# Mutating a minibinder against an Aeromonas salmonicida antirestriction protein

The target was an antirestriction protein from Aeromonas salmonicida.

Target sequence: MSCLIAGVVIEPKRLDMMPKYFGRWMMQTETNIYGWLSRICAAYQGGYWDMWEVSNDAFFMVPPAIDEGYKLSIDSNGFEGVLSAHAAGVVVSL

Starting binder: NNNDDDDDEVKDRRLRRMAYRMFYLLLLIVSELDPSLEKLVEEYNEKAMNAKTGKEAVKVAMELLKVLKKKIPKEKGEFQFLFDFLIKALNAN

The predicted pose of the binder on its target:
Amino acid sequence: MSCLIAGVVIEPKRLDMMPKYFGRWMMQTETNIYGWLSRICAAYQGGYWDMWEVSNDAFFMVPPAIDEGYKLSIDSNGFEGVLSAHAAGVVVSL
Amino acid sequence: NNNDDDDDEVKDRRLRRMAYRMFYLLLLIVSELDPSLEKLVEEYNEKAMNAKTGKEAVKVAMELLKVLKKKIPKEKGEFQFLFDFLIKALNAN
Repeated sequence: MSCLIAGVVIEPKRLDMMPKYFGRWMMQTETNIYGWLSRICAAYQGGYWDMWEVSNDAFFMVPPAIDEGYKLSIDSNGFEGVLSAHAAGVVVSL
Repeated sequence: NNNDDDDDEVKDRRLRRMAYRMFYLLLLIVSELDPSLEKLVEEYNEKAMNAKTGKEAVKVAMELLKVLKKKIPKEKGEFQFLFDFLIKALNAN
């Protein structure tokens, strides 16, 4: 019994979904998300992000997958660890 | 935009979605560390979805984080720091 199922948002629906979830602040929110990952992950080199929806009505942005994962360094509390593109994406989408 | 009810609904929805994103993140984490905890994450997600307010939904996410900190072995120190960061992020709202 799993009520947490995620799916990628395809391009035509993406244009509708961005205003739905972010509202009128969507470009600022995108920029903040990209900037946050750049600050905590030295390996991040940009690229195209996907949108994902969750069955509980959450959504998040996902950076391009890389084989070694995303090594995050959060200076404020000392976390260093490798997360998948999905997990890293959720962290910076909070 | 002088409608306080609309502002409250927007804030409530943002809090709910932040909590809901947290449950998916925690599901990803426990699936790697200890899949037997997946059911616990799903139970807390359902509780949060039934909460009356976004603030309550966030509290449910906070409760789960604290429970997971106790259940995940201390030898996984990097995840203890991650959970502390996530708790702090939720408290900032």

All structures and binding effects here, however believable, were computed rather than measured.

## Step 1: R21Y, F23R, F81S

The binder's Arg21 lay against target Ala58, Phe59, Phe60 and Ser93, hydrogen-bonding to the backbones of Phe59 and Ser93. Phe23 grazed target Leu4 and Asn56, while Phe81 rested on target Phe79 and made a backbone hydrogen bond to Asn77.

The result was a large predicted loss. The complex could not be modelled reliably, so no new contacts could explain it.

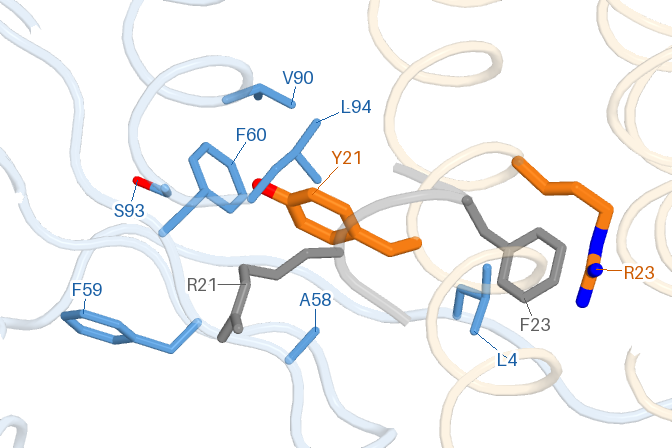
R21Y and F23R near target Leu4, Phe59 and Ser93, with old side chains gray, new ones orange and target residues blue. Throughout, dashed lines are the polar contacts of just the one model drawn; the text goes by what most predictions agree on, which may be fewer bonds.

## Step 2: M22L, L28Y

Binder Met22 touched target Leu94, and Leu28 sat against target His86 and Ala87.

This pair was predicted to bind worse than the parent, still the starting design. Tyr28 kept both neighbors and added a hydrogen bond to target Ser84, but Leu22 hardly reached Leu94. Thinner packing there, or an awkward fit for the ring, may have outweighed the new bond.

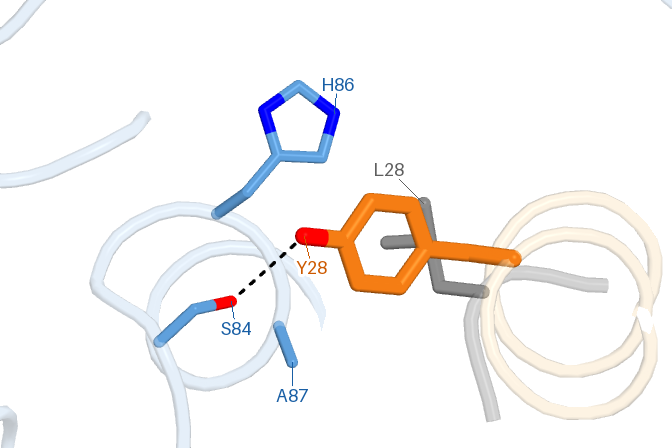
L28Y beside target Ser84, His86 and Ala87.

## Step 3: L27F, E42T, N45M

Binder Leu27 and Asn45 both contacted target Leu4. Asn45 also hydrogen-bonded to target Asn56, and Glu42 to target Ser2.

The calculation strongly disfavored the variant and gave no trustworthy binding arrangement. Methionine cannot reproduce asparagine's hydrogen bonding, which may have mattered, but the cause remained unresolved.

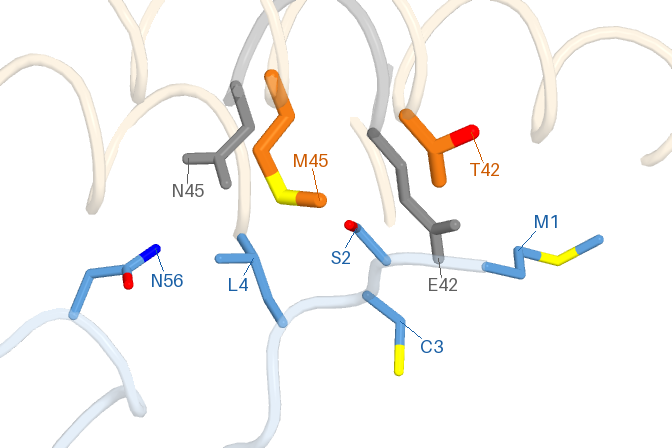
N45M and E42T near target Ser2, Leu4 and Asn56.

## Step 4: M22I, F81K

Met22, on the binder's first helix, met target Leu94. Phe81, on its fourth, met target Phe79 and Asn77.

Together these mutations gave a predicted gain and were carried forward as the new parent. Ile22 still touched Leu94, and Lys81 kept both the Phe79 contact and the backbone bond to Asn77. Lysine's hydrocarbon stem can cover a ring while its charge stays in water, but the unchanged contacts did not explain the gain.

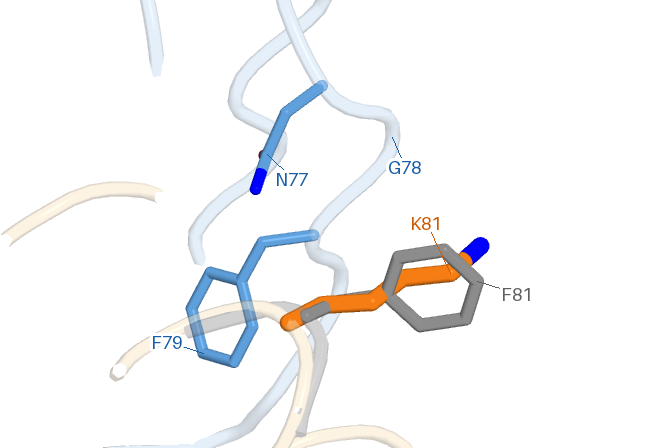
F81K alongside target Asn77, Gly78 and Phe79.

## Step 5: R21M, K81F

In the new parent, Arg21 leaned on target Ala58, Phe59 and Ser93 and bonded to the Ser93 backbone. Lys81, here reverted to phenylalanine, lay by target Asn77 and Phe79.

The variant was a poorer predicted binder. Phe81 made the same contacts as lysine. Met21 reached target Leu94 but lost Phe59 and the hydrogen bond, and binder Arg17 lost its salt bridge to target Asp57. These polar losses may have contributed, as may the reversion.

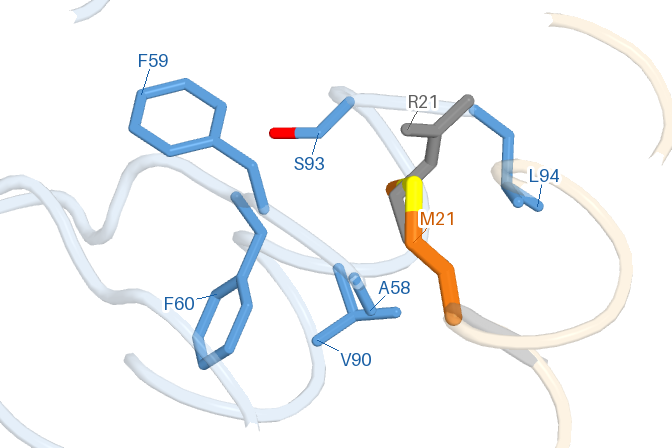
R21M among target Ala58, Phe59, Ser93 and Leu94.

## Step 6: L27Y, E42N, A89K

Binder Leu27 rested on target Leu4, Glu42 now only brushed target Ser2, Cys3 and Leu4, and Ala89 had no lasting target contact.

The calculation favored this combination, so all three mutations joined the parent. Tyr27 stayed on Leu4, Asn42 remained peripheral, and Lys89 reached target Leu94. The longer side chain at 89 and the broader one at 27 plausibly buried more nonpolar surface, although no mutation was tested alone.

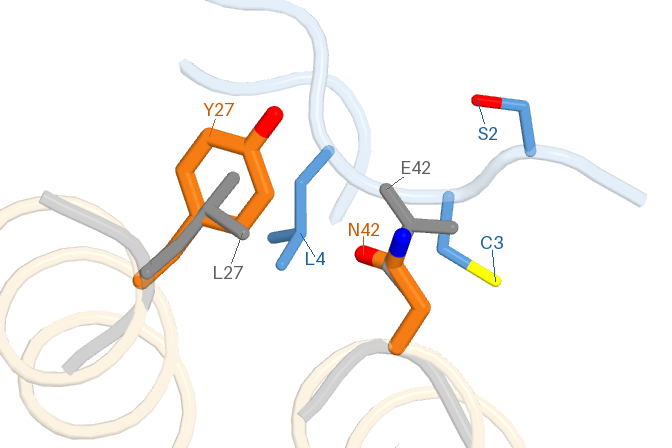
E42N and L27Y next to target Ser2, Cys3 and Leu4.

## Step 7: K11R, M18R, R21L

Binder Lys11 made no stable contact, Met18 touched target Leu94, and Arg21 held its bond to the target's Ser93 backbone.

A predicted loss followed. Arg11 stayed clear of the target, and Arg18 only skimmed Leu94. Leu21 nestled against target Ala58, Phe60, Val90 and Leu94 but could offer no side-chain hydrogen bond, a possible cost despite the good nonpolar match.

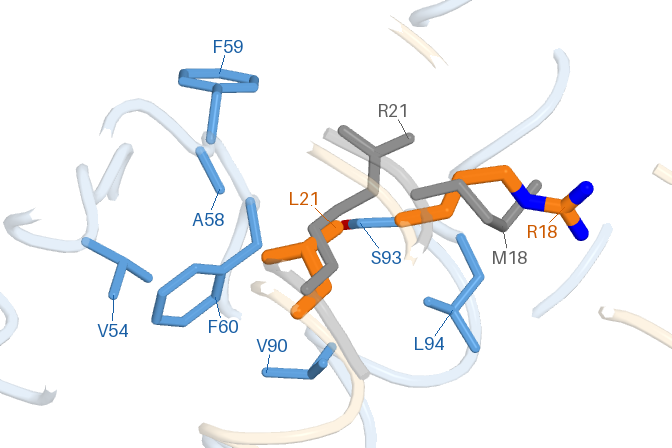
R21L and M18R near target Ala58, Phe60, Val90 and Leu94.

## Step 8: R21L, K47R

Binder Arg21 lay across target Ala58, Phe59 and Ser93, whereas Lys47 had no regular partner on the target.

This variant was also predicted to bind worse. Arg47 stayed off the interface, making R21L the likelier cause. Leucine again found nonpolar neighbors, but the Ser93 hydrogen bond disappeared, as did binder Arg17's salt bridge. The site seemed to need arginine's polar tip as well as its stem.

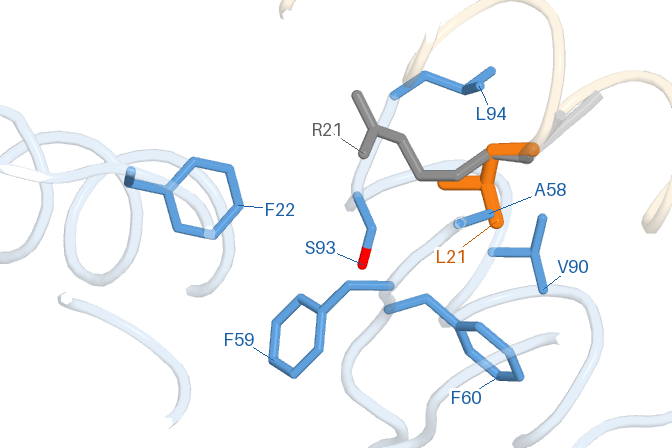
R21L surrounded by target Ala58, Phe60, Val90, Ser93 and Leu94.

## Step 9: E78F, D84N

On the binder's fourth helix, Glu78 contacted target Phe79 and Asp84 lightly touched target Asn77.

The pair was a much poorer predicted binder. Phe78 spread across target Phe79, Glu80, Gly81 and Leu83, while Asn84 remained marginal. Binder Met18 slipped off target Leu94, and Lys81 off target Gly78. The ring may have shifted the docking, though these contacts hardly accounted for so large a drop.

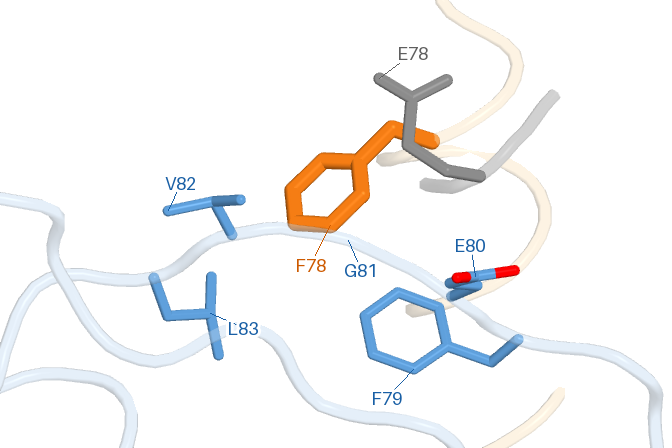
E78F against target Phe79, Glu80, Gly81 and Leu83.

## Step 10: R17L, L28F, K89Q

Binder Arg17 lay on target Tyr21 and formed the salt bridge to Asp57. Leu28 covered target His86 and Ala87, and Lys89 touched target Leu94.

Predicted binding was far worse. Leu17 kept Tyr21 but could not pair with Asp57, Phe28 lost Ala87, and Gln89 left Leu94. Losing the charge pair was a plausible cause, but all three sites had given something up.

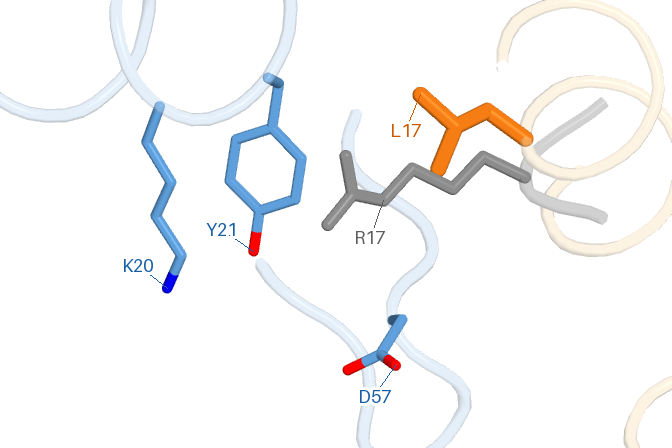
R17L near target Lys20, Tyr21 and Asp57.

## Step 11: V41D, M49E, D84S

Binder Met49 rested against target Asn56. Val41 and Asp84 made only glancing contact with target Leu4 and Asn77, respectively.

These mutations were heavily disfavored by the calculation. Glu49 moved to target Cys3 and bonded to its backbone, Asp41 lost touch with the target, and Ser84 stayed marginal. Binder Asn45 also lost its bond to Asn56, suggesting that the new acids had disturbed the second helix's hold on that loop.

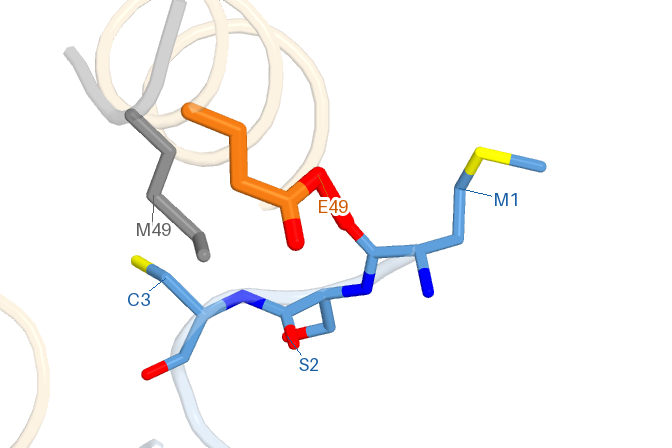
M49E near target Met1, Ser2 and Cys3, with the old binder overlaid on the new pose.

## Step 12: R17N, R21Y, N45I

All three binder residues had polar partners on the target: Asp57 for Arg17, the Ser93 backbone for Arg21, and Asn56 for Asn45.

The predicted loss was severe. Tyr21 packed broadly and bonded to the target's Phe59 backbone, but Asn17 scarcely reached Asp57, and Ile45 kept only target Leu4. Binder Tyr20 also let go of Asn56. Added packing apparently could not replace the polar network around Asn56 and Asp57.

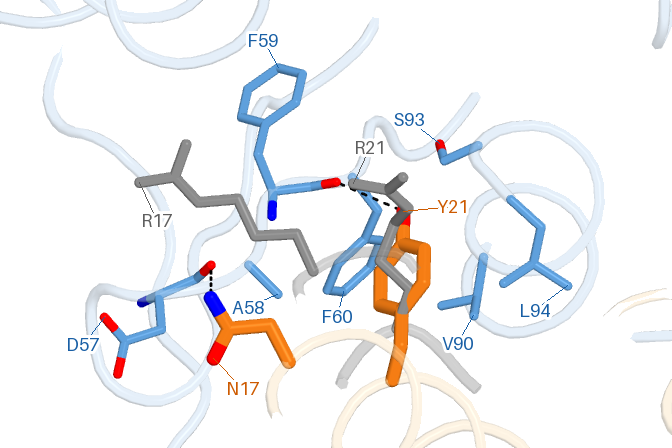
R21Y and R17N near target Asp57, Ala58, Phe59 and Ser93.

## Step 13: R17M, M18A, L28S

Binder Arg17 engaged target Tyr21 and Asp57, Met18 met target Leu94, and Leu28 met target His86 and Ala87.

The design was predicted to bind much worse. Met17 shifted to target Ala58 and Phe59, abandoning the salt bridge. Ala18 barely reached Leu94, and Ser28 had no persistent contact. The smaller side chains probably left nonpolar surface uncovered, compounding the loss of charge.

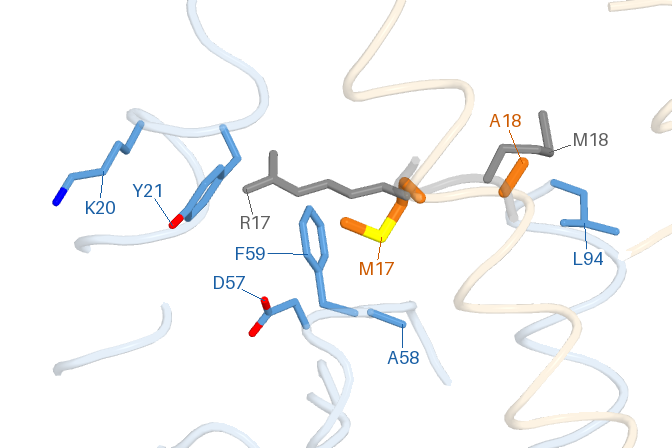
R17M and M18A near target Tyr21, Asp57, Phe59 and Leu94.

## Step 14: R17W, L25W, L82V

Binder Arg17 paired with target Asp57, Leu25 fitted against Ala87, Val90 and Val91 on a target helix, and Leu82 touched target Phe79.

Another large predicted loss resulted, with no dependable model of the complex. Tryptophan cannot form a salt bridge at 17 and may have been too bulky at 25, though neither idea could be checked.

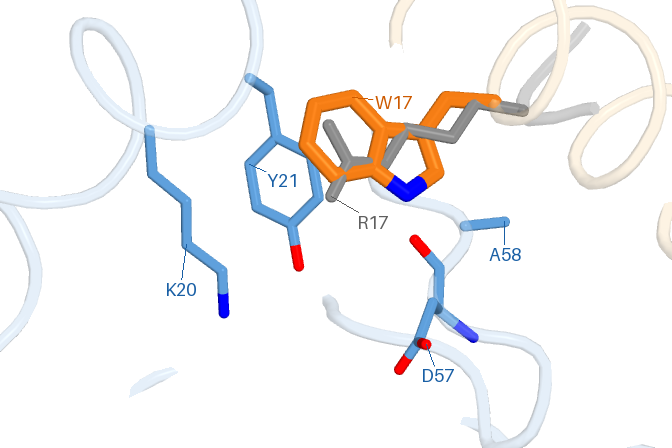
R17W beside target Tyr21, Asp57 and Ala58.

## Step 15: R14A, E46K, L82F

Binder Arg14 and Glu46 just grazed target Trp25 and Met1, respectively, while Leu82 sat on target Phe79.

The calculation disfavored this set. Phe82 kept Phe79 and added target Leu83 and Val91, whereas Ala14 and Lys46 made no lasting contact. The contacts offered no clear reason for the loss, since the fourth helix had gained packing overall.

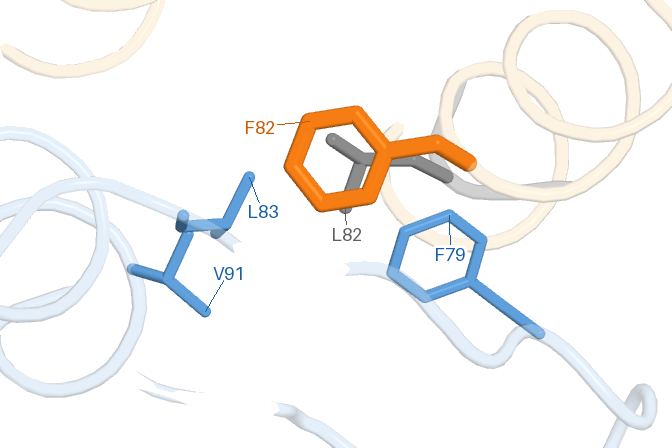
L82F among target Phe79, Leu83 and Val91.

## Step 16: R14T, M18R

Binder Arg14 brushed target Trp25, and Met18 rested on target Leu94.

Predicted binding was essentially unchanged, and the parent was kept. Thr14 lost its contact and Arg18 only skimmed Leu94, so both positions appeared tolerant. This also pointed to R21L, rather than M18R, as the likelier liability in step 7.

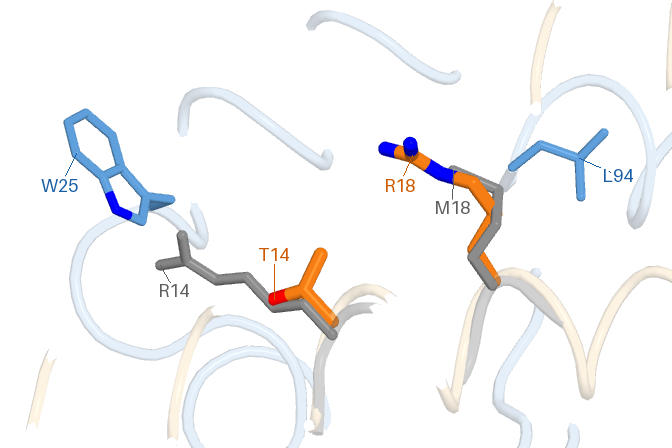
M18R and R14T near target Trp25 and Leu94.

## The best design

The best design came from step 6 and carried M22I, L27Y, E42N, F81K and A89K. It was a far better predicted binder than the start, with a confidently modelled interface.

Final binder: NNNDDDDDEVKDRRLRRMAYRIFYLLYLIVSELDPSLEKLVNEYNEKAMNAKTGKEAVKVAMELLKVLKKKIPKEKGEFQKLFDFLIKKLNAN

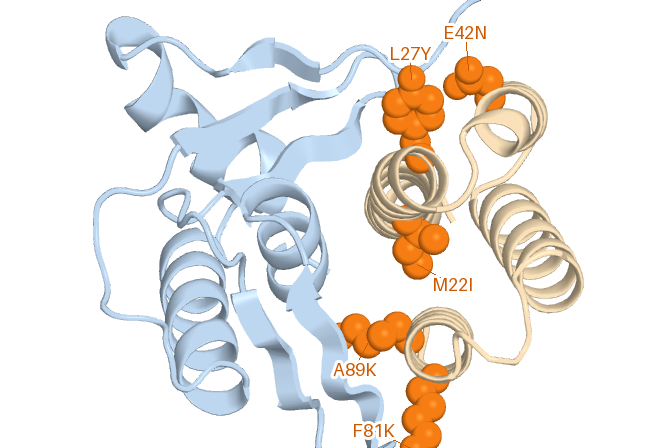
The whole final complex, with the target pale blue, the binder pale orange and side chains that differ from the start as orange spheres.

## What this target wants from a binder

The predictions favor a first helix with arginine at 17, to pair with target Asp57, and at 21, to pack on Ala58 and Phe59 while bonding to the Ser93 backbone. Every variant replacing either fared worse, though always alongside other mutations. Binder Tyr20 and Asn45 hydrogen-bond to target Asn56, with Met49 packed beside it.

Nonpolar contacts carry much of the rest. Binder Tyr24 covers target Ala6, Val54 and Phe60, while Leu25 and Leu28 fit the target helix from His86 to Val91. Leucine appears the right size at 28, where variants with aromatics or serine were disfavored. On the fourth helix, Glu78, Lys81 and Leu82 gather around target Phe79, and Phe85 meets target Trp36 and Ile74.

The predicted gains came as groups that preserved this core, placing Ile22 and Lys89 by target Leu94, Tyr27 on target Leu4, Lys81 on target Phe79 and Asn42 at the rim. The calculations argue against trading the polar anchors for hydrophobic bulk, adding acids at 41 and 49 together, or putting phenylalanine at 78 or 82 just to gain contacts.